# Mutating an antibody Fv against a bacterial HD-GYP domain protein

The site on this bacterial HD-GYP domain-containing protein poses a problem of mixed chemistry. Basic and acidic side chains lie close together, next to a hydrophobic patch and a glycine-rich loop that offers mostly backbone. A binder, here an antibody Fv, has to accommodate them all at once. Every structure and binding outcome below is computed, and none has been measured.

Target sequence: MALGDVYDALISRRVYKPPFSHRRAVEIIQEGRGGHFDPQVVDAFIACQEDLRQIALAHANHQDELEALEQTDDRRLTYSR

Starting Fv: VH: EVQLVESGAEVKKPGASVKVSCKASGYTFTNYDMHWVRQAPGQRLEWMGWINPKNGNTKYSQKFQDRVTITRDTSASTAYMELSSLRSEDTAIYYCARPVGDPNDPAFLYRLYIFDYWGQGTLVTVSS VL: QSALTQPASVSGSPGQSITISCTGTSSDIGDDYYVSWFQQHPGKAPKLMLYDDDERPSGVSSRFSGSKSGNTASLTISGLQAEDEADYYCSSRALGRGAVFGGGTKLTVL

Computed backbone of the complex, before any changes:
């Protein structure tokens, strides 16, 4: 499965679960580096993650997806509540 | 039926090494990372590291990084954990464990550290 | 450094419901970090009872349910039975530290 498809799945609304933040989705992919994911593919994803975030923002269909994609650091603690 | 069968109990002296084996069956060995988790008497579970059996890559807990080596033999569907420079506080039951889920499911990616299959545990006793 | 905090023990009578709590920081538990629960009988390996906060693996009784609010996850066991007497551990992820486990809760069925 391509990492772009993985990223899209992580930041999309799931049945009974909110989407992961951009920061957490990147962490999950990094945690799979060397194990589930080829290191070189993860490194390429990390290098282009902002481009992927911008594409996802342009196509997000729900408010919680938009808010999660805007969380690239600790800002979720101040705006989502 | 997924099974993880570990090698037998070990008694070691301080300063020695121990190598525990974990033979997997009932699934494709190379499709799942294999984890090692230990539990000292009366203590909580403690994650030690994993190996990707397909390529041999490993990740170790910072606590064990200098003393642990995880390897595998794909033809035997067996993972190994070796702990060196043993001390009395290394007396524990050592478990191998496999993540839950289907590797083709995107949800698998946030479940890599959630274990639904465990070996029976290997008691390693370190005493002088 | 961060630890998941559980009560040392809980008890209940057959047929009752009990709840075991697991509290951490926002980087251990919270919206982005799912909690798992393991049951361990003496001399046995842990058994996964819940994952993703509230999902049951195949073969686990619906008497076991999970929830999470803020930085506290909860395991609820309804219709207590004698075989539920065991140690229960919560677990989550911490960045760079792999799986982090709680200190455990001994459940006694009286």
């Amino acid at each position: 499965m391509a990492l772009g498809d993985v990223y899209d799945a992580l930041i999309s609304r799931r049945v009974y679960k909110p989407p992961f933040s951009h920061r957490r989705a990147v962490e999950i992919i990094q945690e799979g580096r060397g194990g589930h994911f080829d290191p070189q593919v993860v490194d390429a994803f990390i290098a282009c993650q902002e481009d992927l975030r911008q594409i996802a923002l342009a196509h997000a269909n729900h408010q919680d997806e938009l808010e999660a994609l805007e969380q690239t650091d600790d800002r979720r603690l101040t705006y989502s509540r | 039926e997924v099974q993880l069968v570990e090698s037998g109990a070990e008694v070691k002296k301080p300063g020695a090494s121990v190598k525990v084996s974990c033979k997997a069956s009932g699934y494709t060995f190379t499709n799942y990372d294999m984890h090692w988790v230990r539990q000292a008497p009366g203590q909580r579970l403690e994650w030690m590291g994993w190996i990707n059996p397909k390529n041999g890559n490993t990740k170790y807990s910072q606590k064990f990084q200098d003393r642990v080596t995880i390897t595998r033999d794909t033809s035997a569907s067996t993972a190994y954990m070796e702990l060196s420079s043993l001390r009395s506080e290394d007396t524990a039951i050592y478990y191998c464990a496999r993540p839950v889920g289907d590797p083709n499911d995107p949800a698998f990616l946030y479940r890599l550290y959630i274990f639904d299959y465990w070996g029976q545990g290997t008691l390693v006793t370190v005493s002088s | 450094q961060s630890a998941l905090t559980q009560p040392a023990s809980v008890s209940g009578s057959p047929g009752q419901s009990i709840t075991i709590s697991c509290t951490g920081t926002s980087s251990d538990i919270g919206d982005d970090y799912y909690v798992s629960w393991f049951q361990q009988h003496p001399g046995k390996a842990p058994k996964l009872m819940l994952y993703d906060d509230d999902e049951r693996p195949s073969g686990v009784s619906s008497r076991f349910s999970g929830s999470k609010s803020g930085n506290t996850a909860s395991l609820t066991i309804s219709g207590l039975q004698a075989e539920d007497e065991a140690d229960y551990y919560c677990s989550s992820r911490a960045l760079g530290r792999g799986a982090v486990f709680g200190g455990g809760t001994k459940l006694t069925v009286l």

Binder residues are marked HC (heavy chain) or LC (light chain), and unmarked residues belong to the target. Numbering is sequential along each chain. Each candidate is built on the running best and compared with it.

## 1. LC D32E

In CDR-L1, LC D32 hydrogen-bonds to S21 and R24, packs against R24 and forms a salt bridge with R23. Lengthening it to glutamate gives a predicted gain, and this candidate becomes the running best. The hydrogen bonds persist and packing extends to F20, although the salt bridge is absent from this model. The extra methylene probably improves the fit while preserving the carboxylate.

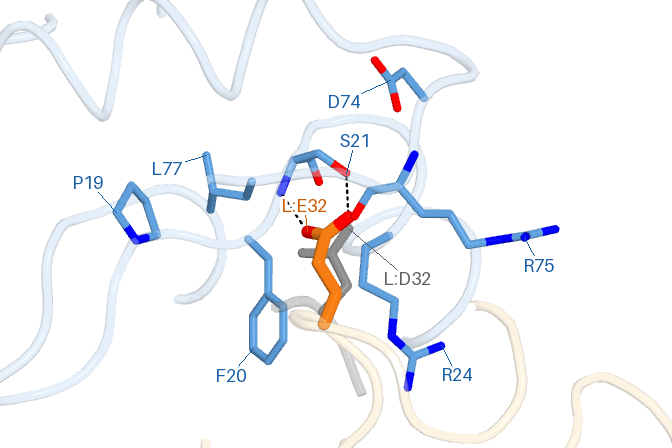
LC D32E near F20, S21 and R24, with the old side chain gray, the new one orange and target residues blue. Each close-up shows one of several predicted models, with close polar atoms joined by dashes; some don't hold up in repeat predictions, and the text doesn't count them.

## 2. LC Y33F and LC Y34S

Both tyrosines belong to CDR-L1. LC Y33 lies against R24 and hydrogen-bonds to E27, while LC Y34 hydrogen-bonds to R14 and rests on K17 and F20. The pair of mutations is computed to be unfavorable. Phenylalanine retains only the R24 packing, serine makes no stable contact, and the pose shifts. Either the missing hydroxyl or the missing ring could be responsible.

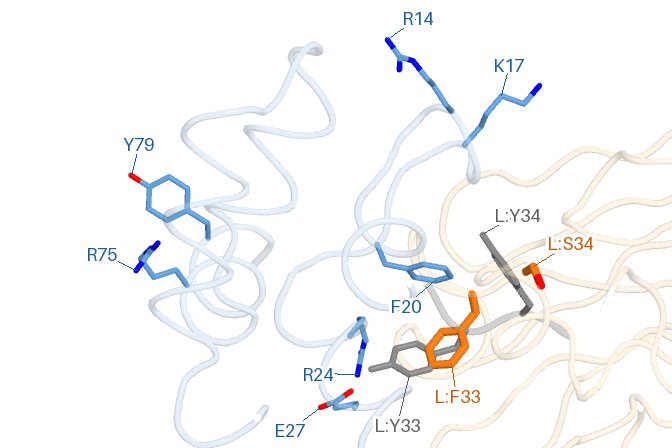
LC Y33F and LC Y34S with R14, K17, F20, R24 and E27.

## 3. LC S26T

LC S26, also in CDR-L1, has no stable contact with the target. Threonine leaves predicted binding about the same and is not adopted. It reaches R76 near the target's C terminus, a peripheral contact that seems to add little.

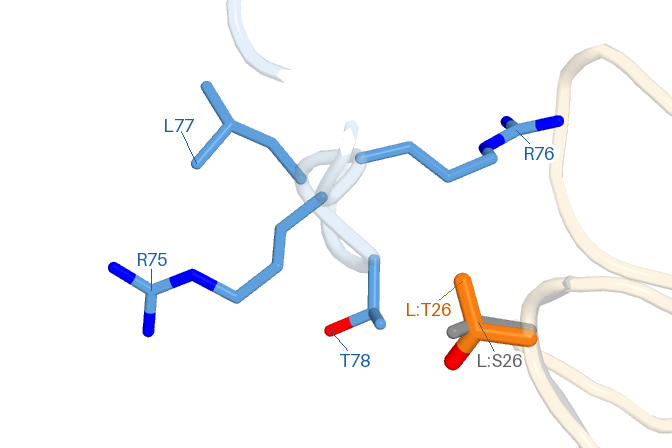
LC S26T beside R75, R76, L77 and T78.

## 4. HC D33Y and LC Y34I

HC D33 in CDR-H1 only grazes G35 and H36, whereas LC Y34 engages R14, K17 and F20. Together the mutations produce a large predicted loss. No reliable pose emerges, so new contacts cannot be assigned. Crowding of the glycine loop and removal of the LC tyrosine are both plausible causes.

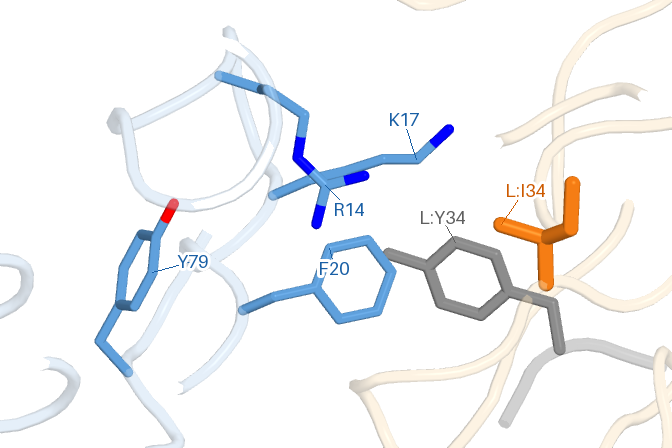
LC Y34I with R14, K17, F20 and Y79.

## 5. LC G96L

LC G96 in CDR-L3 hydrogen-bonds to E31 through its backbone. With leucine, the computed result is essentially unchanged, and glycine stays. The new residue merely brushes Q30 and E31, and contacts gained elsewhere may offset the lost hydrogen bond.

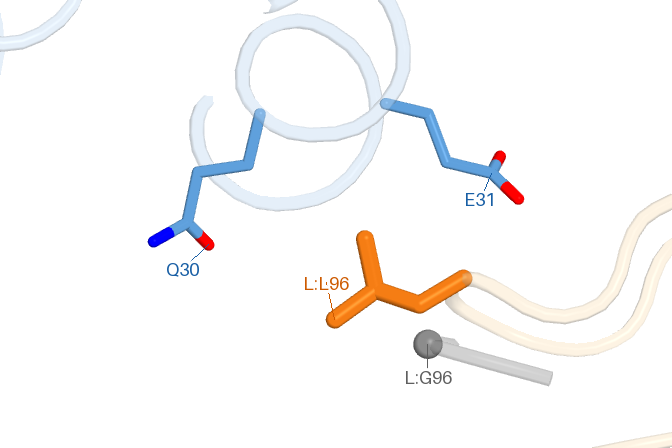
LC G96L next to Q30 and E31.

## 6. HC W50E and HC L112N

HC W50 in CDR-H2 covers G34 and G35, and HC L112 in CDR-H3 lightly touches E31 and G32. The combination is computed to be about neutral and is set aside. Neither new residue holds a stable contact, but HC K59 gains a hydrogen bond to the E31 backbone and HC L109 meets I28. These adjustments may compensate for the tryptophan.

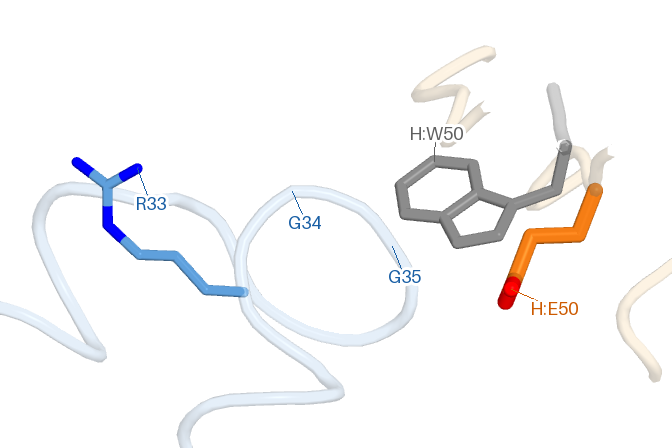
HC W50E beside R33, G34 and G35.

## 7. LC E32S

LC E32 packs against F20 and R24 and hydrogen-bonds to S21 and R24. Shortening it to serine is computed to be strongly unfavorable. Serine only skims F20, D74, R75 and L77, the hydrogen bonds disappear, and HC contacts with the glycine loop rearrange. The position appears to need more reach, a negative charge or both.

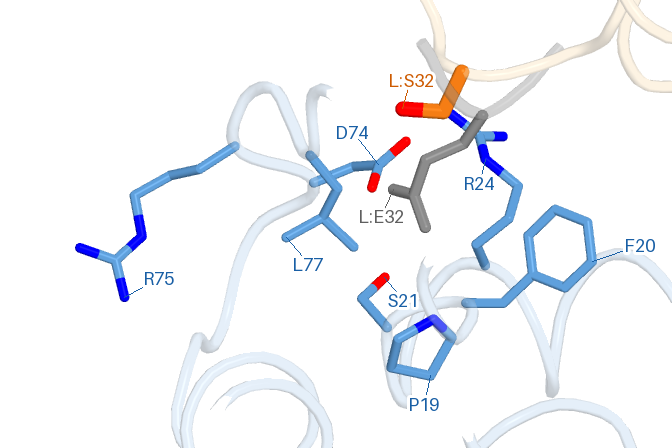
LC E32S with F20, S21, R24, D74, R75 and L77.

## 8. LC R93Q and LC L95R

In CDR-L3, LC R93 forms a salt bridge with E31 but sits near the like-charged R24, while LC L95 packs against E27. The double mutation yields a predicted gain and becomes the running best. LC Q93 hydrogen-bonds to E31, and LC R95 forms salt bridges with E27 and D74, though it lies near R23. Relocating the positive charge may suit this helix's alternating charges better, but neither mutation can be credited alone.

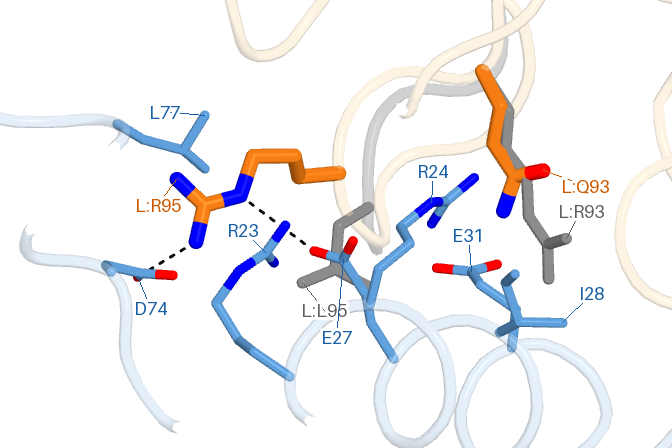
LC R93Q and LC L95R with R23, R24, E27, E31 and D74.

## 9. HC L109T

HC L109 in CDR-H3 contacts V6, H36 and F37. Threonine is computed to be favorable and joins the running best. It keeps V6 and F37 and gives up H36, which HC L112 now touches, while HC D33 settles against G35. The smaller side chain may let its neighbors seat better, although the contacts do not clearly explain the gain.

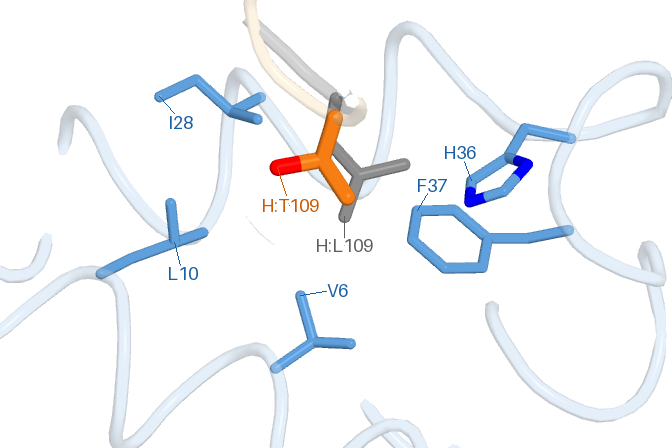
HC L109T among V6, L10, I28, H36 and F37.

## 10. LC Y34F and LC D52N

LC Y34 hydrogen-bonds to R14 and packs against K17 and F20, and LC D52 in CDR-L2 makes a backbone hydrogen bond with K17. A large predicted loss follows from changing both. The ring packing and backbone bond survive, but the bond to R14 is gone, as is a salt bridge between HC K59 and E31. Removing both a hydroxyl and a negative charge probably weakens the match to this basic loop.

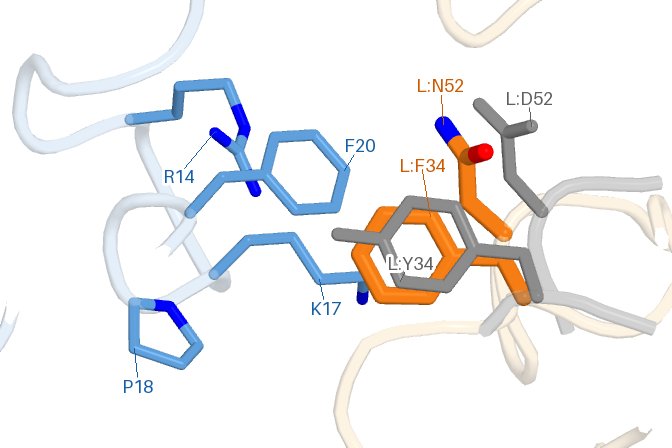
LC Y34F and LC D52N with R14, K17, P18 and F20.

## 11. HC N52Q

HC N52 in CDR-H2 hydrogen-bonds to the backbone of G34 and G35 and lies against G35. Glutamine brings a predicted loss. It packs against H36 and makes neither hydrogen bond. Backbone groups offer little flexibility as partners, so the extra methylene probably carries the amide out of register.

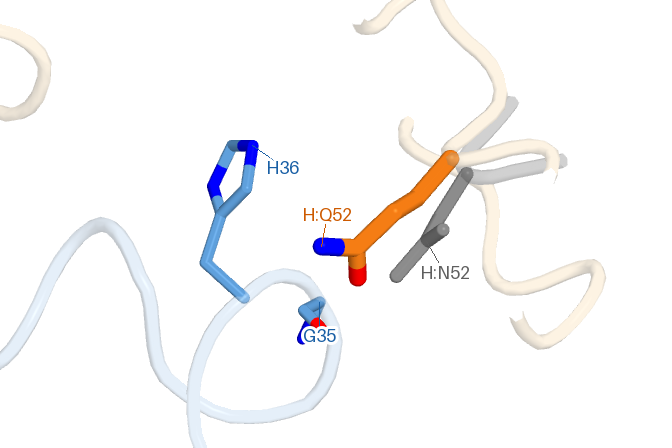
HC N52Q near G35 and H36, with the old binder superimposed on the new pose.

## 12. HC Y110H

HC Y110 in CDR-H3 lies on the hydrophobic patch formed by L10, F20 and I28. The mutation to histidine is computed to be unfavorable. Contacts with F20 and I28 remain, but L10 is no longer reached. A smaller, more polar ring probably covers this surface less well.

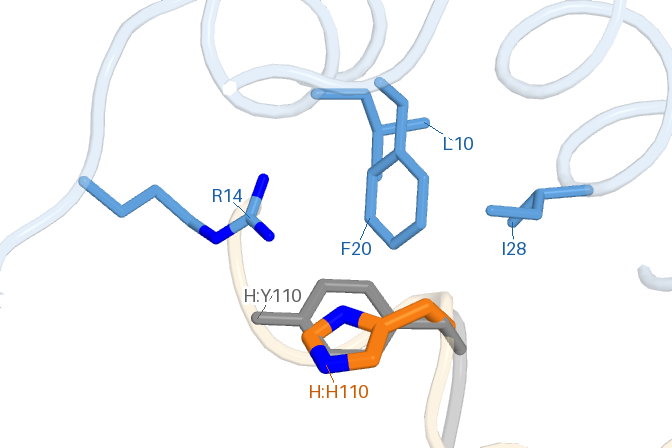
HC Y110H with L10, R14, F20 and I28.

## 13. HC P103L and LC E32W

HC P103 in CDR-H3 makes only glancing contact with H36. In the running best, LC E32 forms a salt bridge with R23 in addition to its F20, S21 and R24 contacts. This candidate shows a predicted loss, with a shifted pose. Leucine grazes M1 and H36, while tryptophan packs against F20, S21 and R24 but lacks the salt bridge and the S21 hydrogen bonds. Bulk seems a poor substitute for the carboxylate, though removing the proline may also contribute.

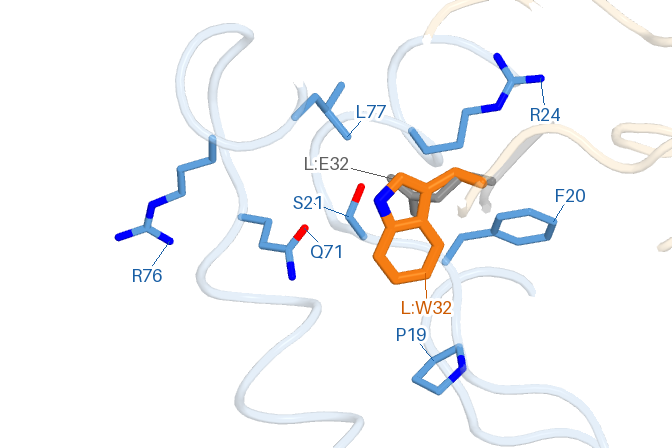
LC E32W with F20, S21 and R24.

## 14. HC Y110D and LC Y34E

HC Y110 covers L10, F20 and I28, and LC Y34 contacts R14, K17 and F20. Making both acidic is computed to be unfavorable. HC D110 forms salt bridges with R14 and K17, and LC E34 also pairs with K17, but the I28 contact is lost and the pose shifts. The new charge pairs apparently fail to repay the loss of the aromatic rings and the cost of desolvating carboxylates.

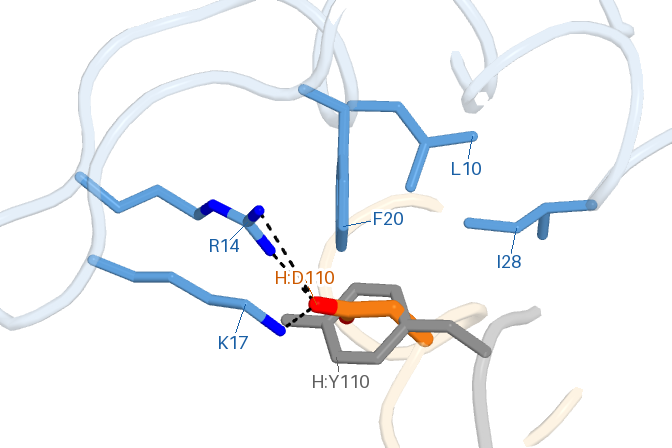
HC Y110D with L10, R14, K17, F20 and I28.

## 15. HC P106V

HC P106 in CDR-H3 rests on M1 and A9. Valine gives no appreciable predicted gain or loss, so proline is retained. The new side chain keeps those contacts and adds L10, while HC T109 loses V6. Either compact nonpolar residue seems to fit.

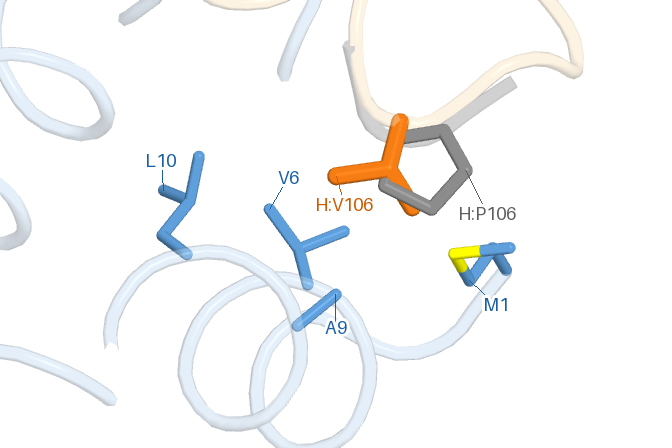
HC P106V with M1, V6, A9 and L10.

## 16. HC L112S

In the running best, HC L112 packs against H36. Serine results in a predicted loss. It has no stable target contact, and HC D33 leaves G35. Asparagine was tolerated here in candidate 6, but alongside another mutation and before HC L109T. The leucine may matter more now that it has taken over the H36 contact.

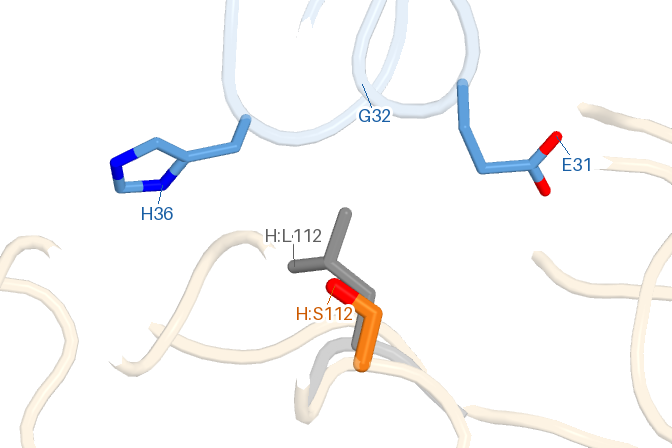
HC L112S near E31, G32 and H36.

## 17. LC Y34L

LC Y34, which bonds to R14 and rests on K17 and F20, is here mutated alone. Leucine is computed to be unfavorable. It only brushes R14 and F20, while LC E32 loses F20 and LC D52 loses its bond to K17. The tyrosine thus appears to support its neighbors as well as make its own contacts, consistent with the losses in the paired candidates that replace it.

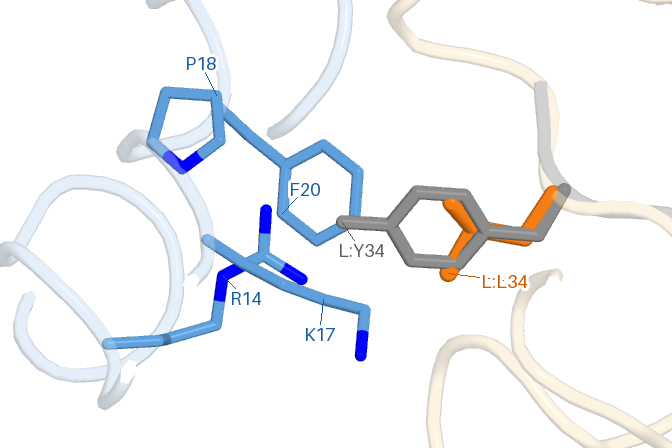
LC Y34L with R14, K17, P18 and F20.

## 18. LC R95Y

LC R95 packs against E27, forms salt bridges with E27 and D74, and lies near the like-charged R23. Predicted binding holds roughly level with tyrosine, and arginine is kept. The ring packs against E27 and Q30 and hydrogen-bonds to Q30, while HC Y113 replaces LC Q93 as a partner for E31. The arginine's salt bridges therefore look replaceable.

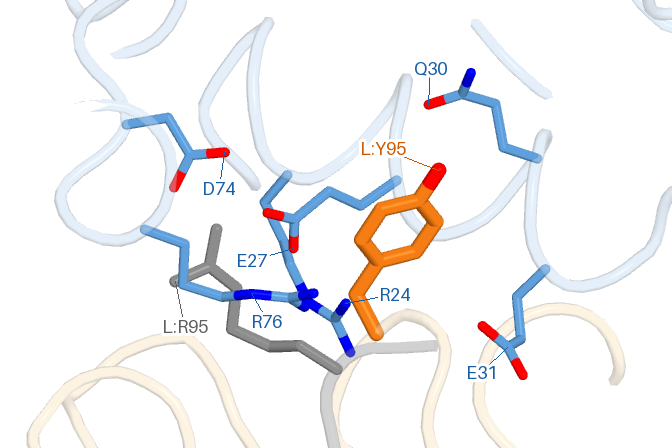
LC R95Y with R24, E27, Q30, E31 and D74.

## The best design

Candidate 9 is the best overall, carrying LC D32E, LC R93Q, LC L95R and HC L109T. It shows a large predicted gain over the starting Fv, and its interface is modelled with confidence.

Final Fv: VH: EVQLVESGAEVKKPGASVKVSCKASGYTFTNYDMHWVRQAPGQRLEWMGWINPKNGNTKYSQKFQDRVTITRDTSASTAYMELSSLRSEDTAIYYCARPVGDPNDPAFTYRLYIFDYWGQGTLVTVSS VL: QSALTQPASVSGSPGQSITISCTGTSSDIGDEYYVSWFQQHPGKAPKLMLYDDDERPSGVSSRFSGSKSGNTASLTISGLQAEDEADYYCSSQARGRGAVFGGGTKLTVL

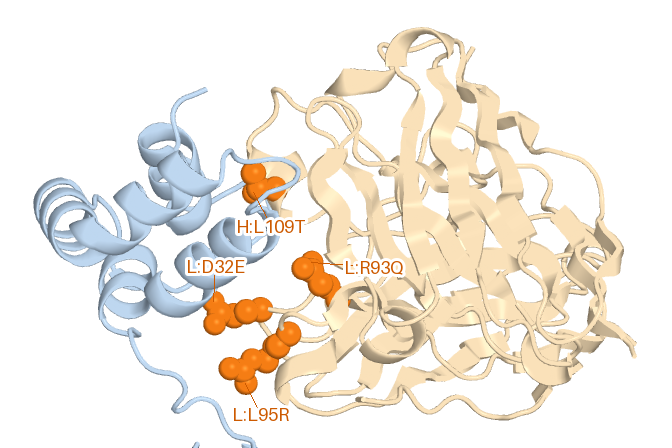
The final complex, with the target pale blue, the binder pale orange and the side chains that differ from the start as orange spheres.

## What the predictions favor at this site

On the basic face, the predictions favor glutamate at LC 32, where it spans F20, S21, R23 and R24, and tyrosine at LC 34, where it combines packing with a hydrogen bond to R14. LC D52, LC D54 and LC E55 keep negative charge near K17, although only the first is tested, and only in a pair. Along the helix bearing E27 and E31, they favor glutamine at LC 93 together with arginine or tyrosine at LC 95.

On the hydrophobic patch, the preferred arrangement is tyrosine at HC 110, the compact threonine at HC 109 and a small nonpolar residue at HC 106. The glycine loop is best matched by the short amide of HC N52, with HC L112 against H36.

The changes to avoid, by these predictions, are shortening LC 32 to serine, lengthening HC 52, shrinking HC 112 in the final design and replacing the tyrosine at LC 34 or HC 110. Even new salt bridges do not make up for losing those two rings together, and added peripheral contact at LC 26 brings no computed benefit.